# Side-chain swaps in a minibinder against a bacterial PIN domain

The surface this binder covered on its target, a bacterial PIN domain-containing protein, was mostly helical, with a strand and some loops alongside. It mixed hydrophobic side chains with acidic and basic ones. The 92-residue minibinder laid its first helix across it, with a few contacts from helices 2 and 3.

Target: MKSKSQRIILDTNLWISFLISKNYAQLDEIIFERKCTLIFSEELLNEFLEVIKRPKLRRFFSQEDTENLIETIEEYAEFIDVSSNVEICRDEKDNFLLSLSKDSNADFLLTGDQDLLVLEKFEKTNILKISQFLATQ

Starting binder: NRLLDELRRESIRIKILFAFQIEPEVSPELAERVEKFMKMLGDKLKALKEGYKEGKFDEKAAKELLAIQKGMVDALRNKDFAAIEAYARLAN

The two are predicted to dock like this:
């Protein structure tokens, strides 16, 4: 019997970190070795795109990086229409990630944001750093 | 619904291609027109999703929108700025 794919949210800063560093080893482990499904929404994608538009960051991205990102999203991401309106955190971006977690039935939310990390778990979603996630498997 | 999934995929392609490859190479005016075009696509996709939930899916409108998206994706990938402007004008 085929095991169920783990559903993982990566916050915007993790995505930016992978693209800037060009070190995709951790992302490849999540996708190919752990066979995780990446959870997105239109709002999360838009946030990411607004950050990468900054001139300081734009110079790190080649045409090849662009096509690789498109392929990764098309093949390994699931987009969720978010309807929940969680209001636990002070920051609306953090509350949106919790709403996405709830509506997507995410298994994990990977983040470096301490306001989210202190929750440890929200409903069915475990909240931890990517280093902690990779160490447990 | 496979057609709605295709529409979302093409919309994502347009957003990523524009942000990474095109926006820094064009005037602020053309960039704004492309952003309005992307908003038009989002509004039309939202309307199609709402219609689908109500049992009123407009398949013809969805196919027409998909053809427009694929044309814009090709224009963006080829950096065909004249075609990009032509497609962006559909929102103006």
């Amino acid at each position: 019997m085929k095991s169920k794919s783990q559903r993982i949210i990566l916050d915007t800063n993790l995505w930016i970190s992978f693209l800037i560093s060009k070190n995709y080893a951790q992302l490849d482990e999540i996708i190919f070795e752990r066979k995780c499904t990446l959870i997105f929404s239109e709002e999360l994608l838009n946030e990411f795109l607004e950050v990468i538009k900054r001139p300081k960051l734009r110079r790190f991205f080649s045409q090849e990086d662009t096509e690789n990102l498109i392929e990764t999203i098309e093949e390994y991401a699931e987009f969720i229409d978010v309807s929940s309106n969680v209001e636990i955190c002070r920051d609306e971006k953090d509350n949106f990630l919790l709403s996405l977690s709830k509506d997507s039935n995410a298994d994990f939310l990977l983040t470096g944001d301490q306001d989210l990390l202190v929750l440890e778990k929200f409903e069915k979603t475990n909240i931890l750093k990517i280093s902690q996630f990779l160490a447990t498997q | 619904n496979r057609l709605l999934d295709e529409l979302r995929r093409e919309s994502i392609r347009i957003k990523i291609l524009f942000a990474f490859q095109i926006e820094p190479e064009v005037s602020p005016e053309l960039a704004e027109r492309v952003e309005k075009f992307m908003k038009m696509l989002g509004d039309k996709l939202k309307a199609l999703k709402e219609g689908y939930k109500e049992g009123k899916f407009d398949e013809k409108a969805a196919k027409e929108l998909l053809a427009i998206q694929k044309g814009m994706v090709d224009a963006l990938r080829n950096k065909d700025f004249a075609a990009i402007e032509a497609y962006a004008r559909l929102a103006n």

All structures and changes in binding here came from computation, not experiment. Every swap was made in the binder, and each mutant was compared with the parent sequence, meaning the best design up to that point.

## P24K

Binder P24, in helix 1, rested against target R58. With lysine there, the binder was predicted to grip more tightly than the parent sequence. K24 touched the same arginine, so the contacts did not explain the gain, though removing proline may have eased the helix. The swap was kept.

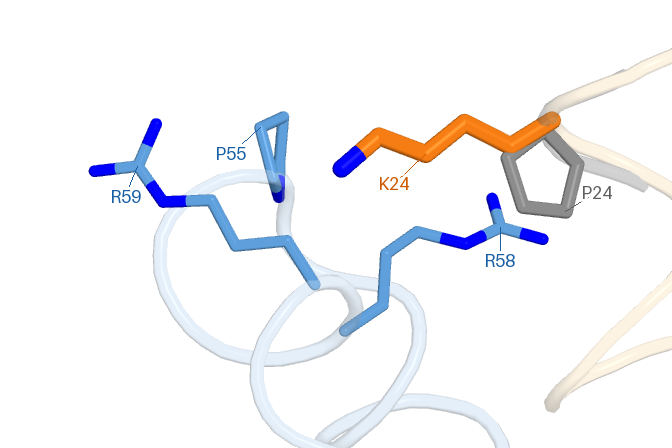
P24K near target P55, R58 and R59, with the old side chain gray, the new one orange and target residues blue. Each close-up shows one of several predicted models, with close polar atoms joined by dashes; the text goes by what most predictions agree on, which may be fewer bonds.

## G42R

Binder G42, in helix 2, had no stable contact with the target. Arginine hindered predicted binding severely. It only grazed target E42, while binder K24 now sat close to the like charge of target R58. That repulsion may have contributed, and the swap was dropped.

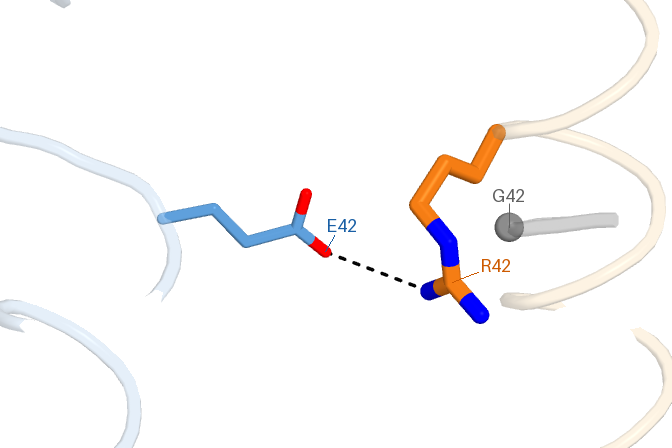
G42R beside target E42.

## R77L

Binder R77, in helix 3, formed a salt bridge with target E67. The leucine mutant was expected to bind more weakly than the parent sequence. L77 made no lasting contact, and binder Q21 lost its hydrogen bond to target F61's backbone. Leucine probably lacked the reach and charge needed here, so R77 stayed.

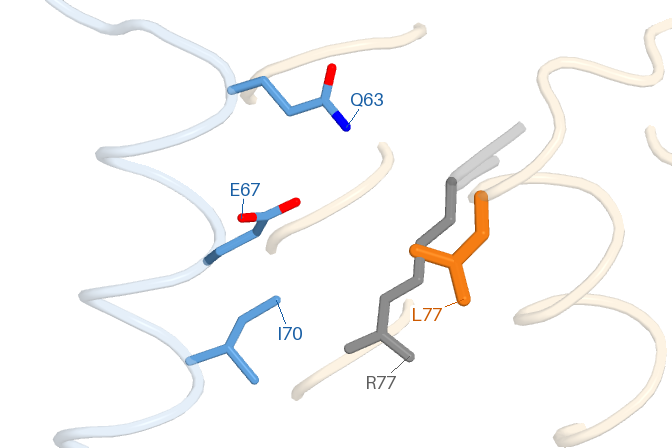
R77L with target Q63, E67 and I70.

## K15H

Binder K15, in helix 1, made a salt bridge to target E42 and a hydrogen bond to N46. Histidine was computed to be highly unfavorable for binding. H15 leaned on target L49 instead, and the pose shifted: binder R8 picked up E42, while R13 lost its bridge to target E74. Lysine's long, charged arm seemed to help hold the helix in place, and it was retained.

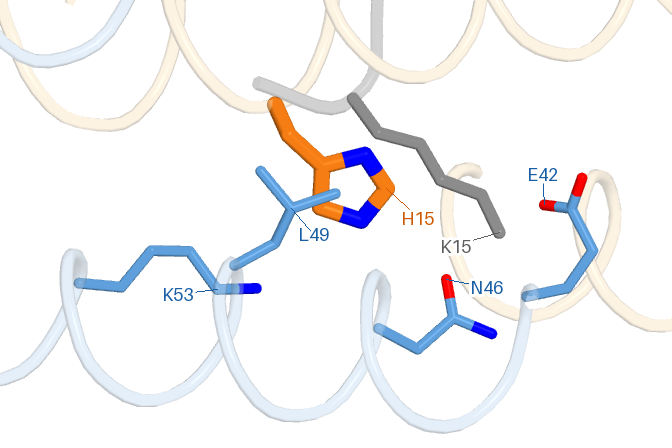
K15H among target E42, N46, L49 and K53.

## Q21E

Binder Q21, in helix 1, hydrogen-bonded to target T66 and the backbone of F61 and S62, and lay against Q63 and T66. After Q21E, predicted affinity was much lower. Glutamate kept the T66 bond and Q63 contact but lost the backbone bonds. A negative charge beside backbone carbonyls was a plausible cause, and the mutant was discarded.

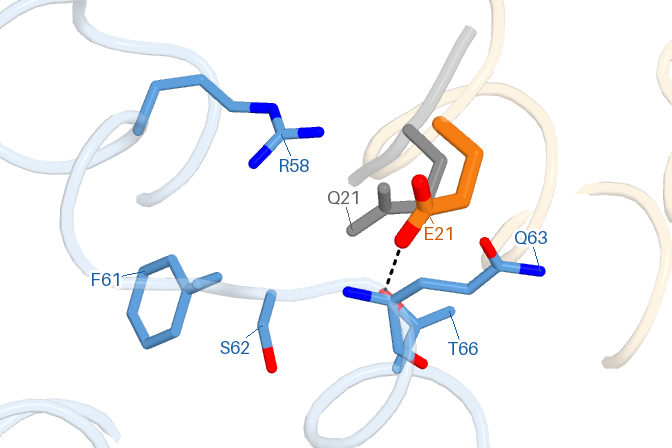
Q21E with target R58, F61, S62, Q63 and T66.

## S11Y+I12T

In helix 1, binder S11 had no regular partner, while I12 touched target L45 and F79. The double mutant performed better than the parent sequence in the predictions. Y11 reached target E42, and T12 held L45 but let go of F79. Tyrosine may have supplied useful extra surface, though neither swap was tested alone. Both were carried forward.

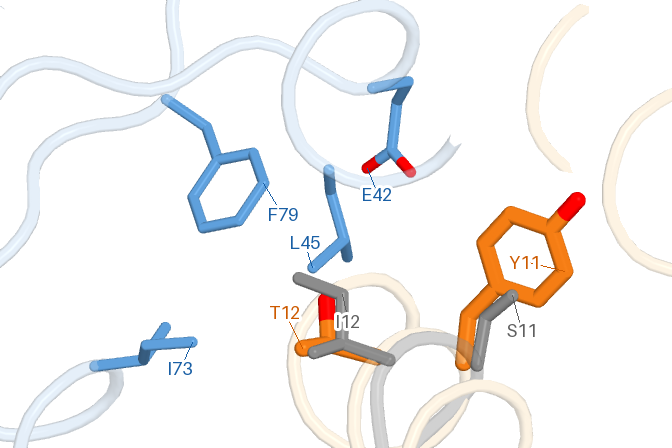
S11Y+I12T with target E42, L45, I73 and F79.

## R8Q

Binder R8, early in helix 1, lay against F79 on the target's strand. With glutamine, the modelled grip was far looser. Q8 still touched F79, but binder T12 lost target L45 and Q21 lost its bond to F61's backbone, despite some new contacts elsewhere. Arginine's charge may have suited the aromatic ring and nearby acidic surface, so R8 remained.

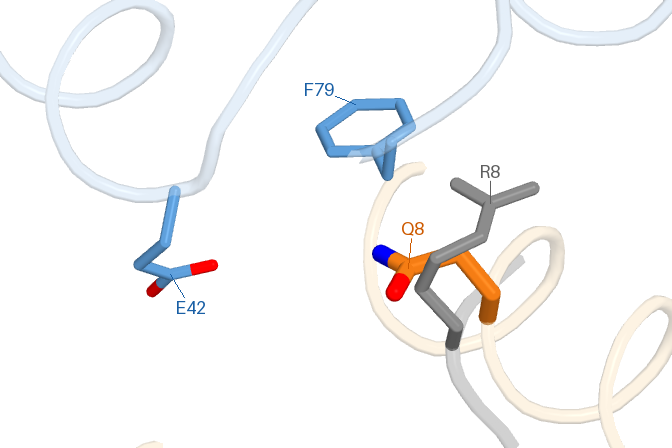
R8Q near target E42 and F79.

## F20L

Binder F20, in helix 1, nestled among target L19, F48, L49, I52, F61, T66 and L69. Leucine helped predicted binding. L20 touched a smaller set, target I52, K53, F61 and T66, while binder R77 gained contacts with target Q63 and E67, and binder K49 settled against D81. A smaller hydrophobic side chain perhaps let the whole binder seat better. F20L joined the parent sequence.

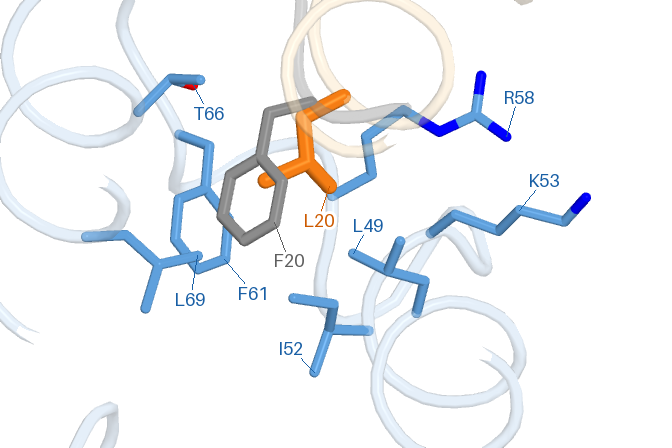
F20L among target L49, I52, K53, R58, F61, T66 and L69.

## R9Y+K49N

Binder R9, in helix 1, touched target E74, and binder K49, in helix 2, formed a salt bridge with D81. This mutant was expected to bind much more weakly. Y9 still met E74, but N49 had no steady partner. Removing two positive charges facing acidic residues was a likely cost, although the blame could not be divided. Neither swap was kept.

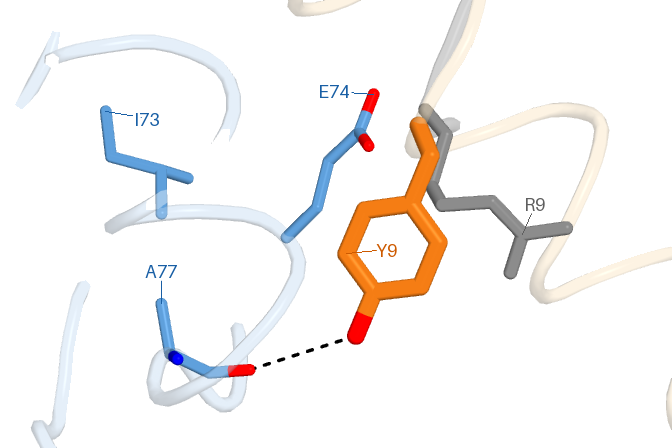
R9Y with target I73, E74 and A77.

## K49L

This time binder K49, the partner of target D81, was swapped alone. Leucine was roughly neutral for predicted binding. L49 made no stable contact, but the binder's own K53 took over the bridge to D81, which may have compensated. That cast suspicion on R9Y in the previous pair, although asparagine need not behave like leucine. The parent sequence was unchanged.

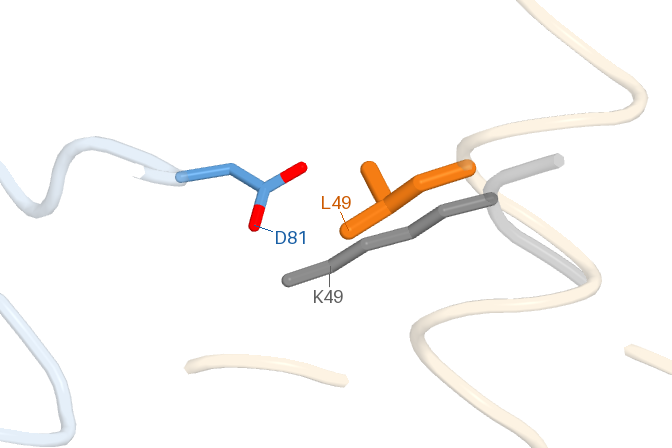
K49L beside target D81.

## L17G

Binder L17, in helix 1, sat against target I70. After L17G, computed affinity fell sharply. Glycine merely brushed target T66, and binder T12, L20 and K49 each lost a contact. The swap probably both left a hydrophobic gap and loosened the helix, and it was rejected.

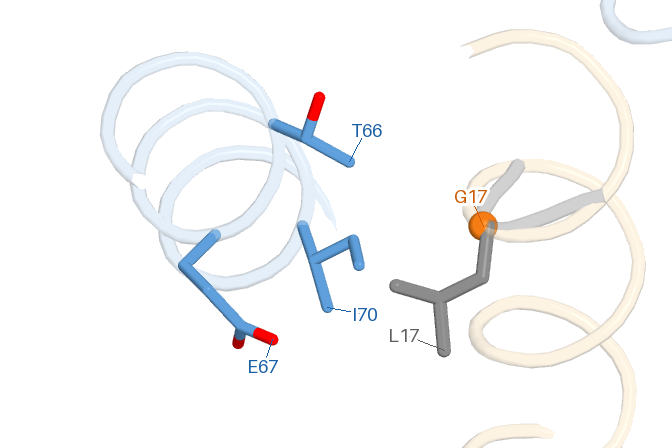
L17G with target T66, E67 and I70.

## R13D+A19L

In helix 1, binder R13 touched target I70 and formed a salt bridge with E74, while A19 touched target K53. This form was predicted to perform far worse than the parent sequence. D13 put a negative charge next to E74. L19 met target L49 and made a backbone hydrogen bond to R58, while binder E23 switched from target K53 to R58. Repulsion was a likely culprit, but the added bulk may also have mattered. Both swaps were dropped.

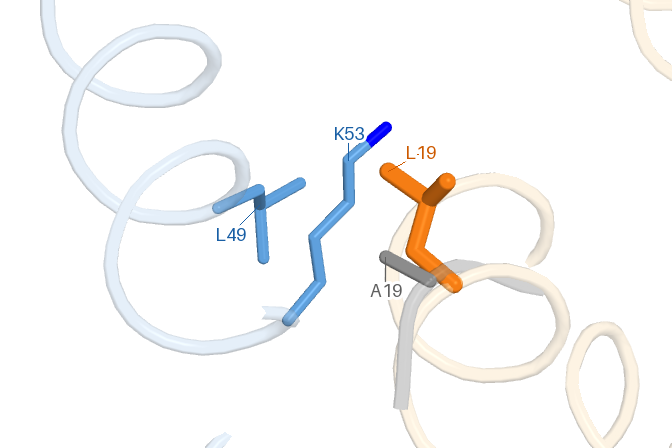
A19L near target L49 and K53.

## R13I

Binder R13, with its contacts to target I70 and E74, was next swapped alone. With isoleucine, the binder was predicted to hold on more loosely. I13 preserved the I70 contact but could not bridge to E74. This suggested that the position needed charge as well as hydrocarbon, and R13 stayed.

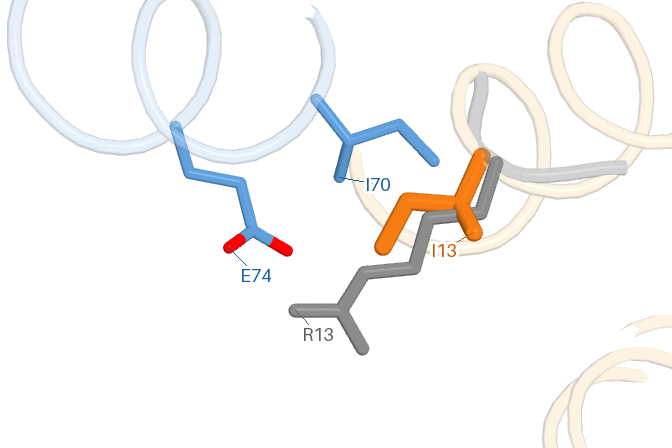
R13I with target I70 and E74.

## R8Q+L20P

Binder R8 touched target F79, and L20 sat among target I52, K53, F61 and T66. Together these swaps hindered predicted binding greatly. No reliable pose emerged, so there were no contacts to interpret. R8Q had already fared badly alone, and proline may also have disrupted helix 1. The pair was discarded.

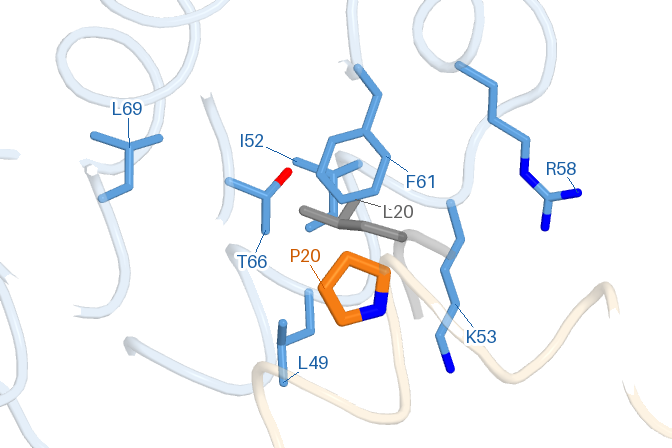
L20P with target L49, I52, K53, R58, F61, T66 and L69.

## R8F+R13K

Again binder R8 started on target F79, and R13 on I70 and E74. The mutant was expected to bind more weakly than the parent sequence. F8 and K13 kept those partners, salt bridge included, but binder L20 lost target K53 and F61, and binder E10 came near the like-charged E74. The helix may have sat slightly differently, with neither swap separately accountable. Both arginines were retained.

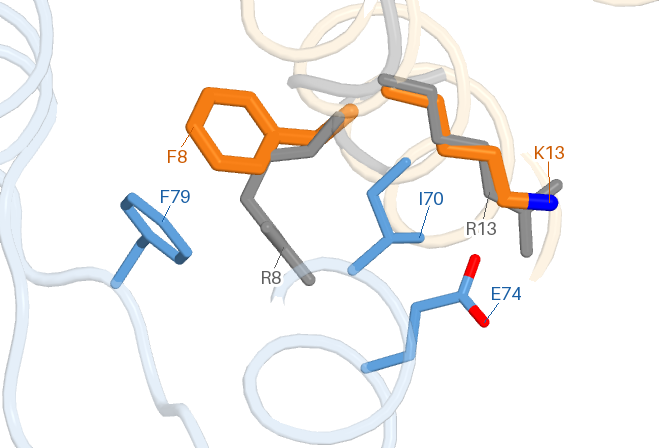
R8F+R13K with target I70, E74 and F79.

## Q21I

Binder Q21 still hydrogen-bonded to target F61, S62 and T66 and touched Q63. Isoleucine proved about neutral for computed binding. I21 lost those bonds but packed against Q63 and T66, and binder A19 gained contacts with target L49 and R58. The bonds thus looked replaceable, pointing to charge as the trouble with Q21E. Q21 stayed in the parent sequence.

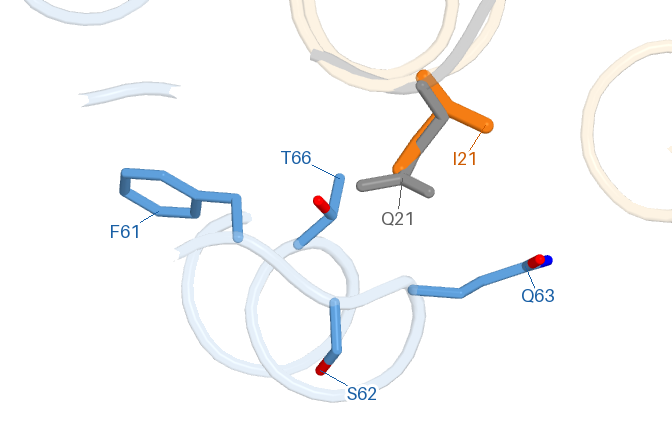
Q21I with target F61, S62, Q63 and T66.

## I16L+K24E

In helix 1, binder I16 touched target L45, L49 and I70, and K24 touched R58. After both swaps, predicted affinity was far lower. L16 traded L45 for L69, and E24 formed a salt bridge with R58. Those contacts did not readily explain the drop. Leucine's shape might have fitted poorly, but neither swap was isolated, and neither was kept.

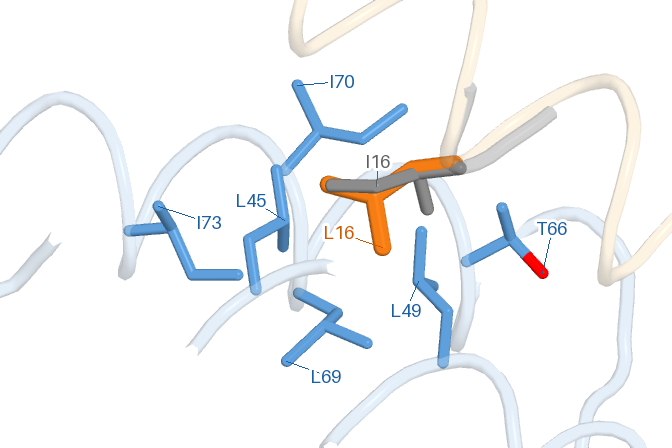
I16L among target L45, L49, T66, L69, I70 and I73.

## The resulting design

The best design carried S11Y+I12T+F20L+P24K. It was predicted to bind far better than the start, with a confidently modelled interface.

Its sequence: NRLLDELRREYTRIKILFALQIEKEVSPELAERVEKFMKMLGDKLKALKEGYKEGKFDEKAAKELLAIQKGMVDALRNKDFAAIEAYARLAN

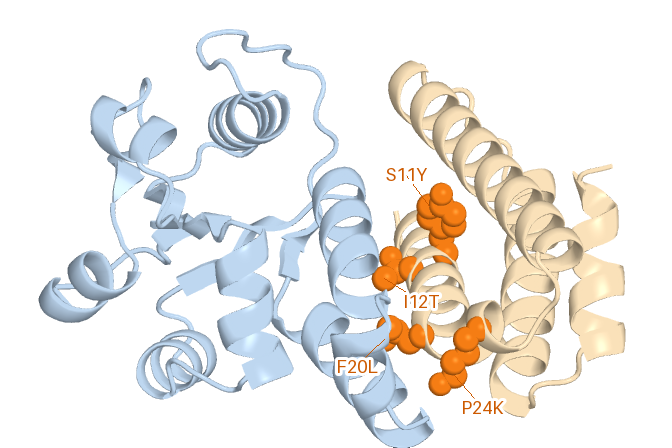
The whole final complex, with the target pale blue, the binder pale orange and side chains that differ from the start as orange spheres.

## What this target wants from a binder

The predictions favored an intact first helix with hydrophobic side chains at binder positions 16, 17 and 20, covering target L45, L49, I52, F61 and I70. Leucine was preferred to phenylalanine at 20, and lysine to proline at 24. Y11 and T12 were favored as a pair.

Around that core, the models favored long, positive side chains: binder R8 on target F79, R13 on E74, K15 on E42 and R77 on E67. Binder position 21 accepted glutamine or isoleucine, and position 49 tolerated leucine when another lysine reached target D81.

The predictions argued against glycine at binder position 17, arginine at 42, glutamate at 21 and, less directly, aspartate at 13 or proline at 20. Extra contacts or a new salt bridge did not by themselves mean tighter predicted binding.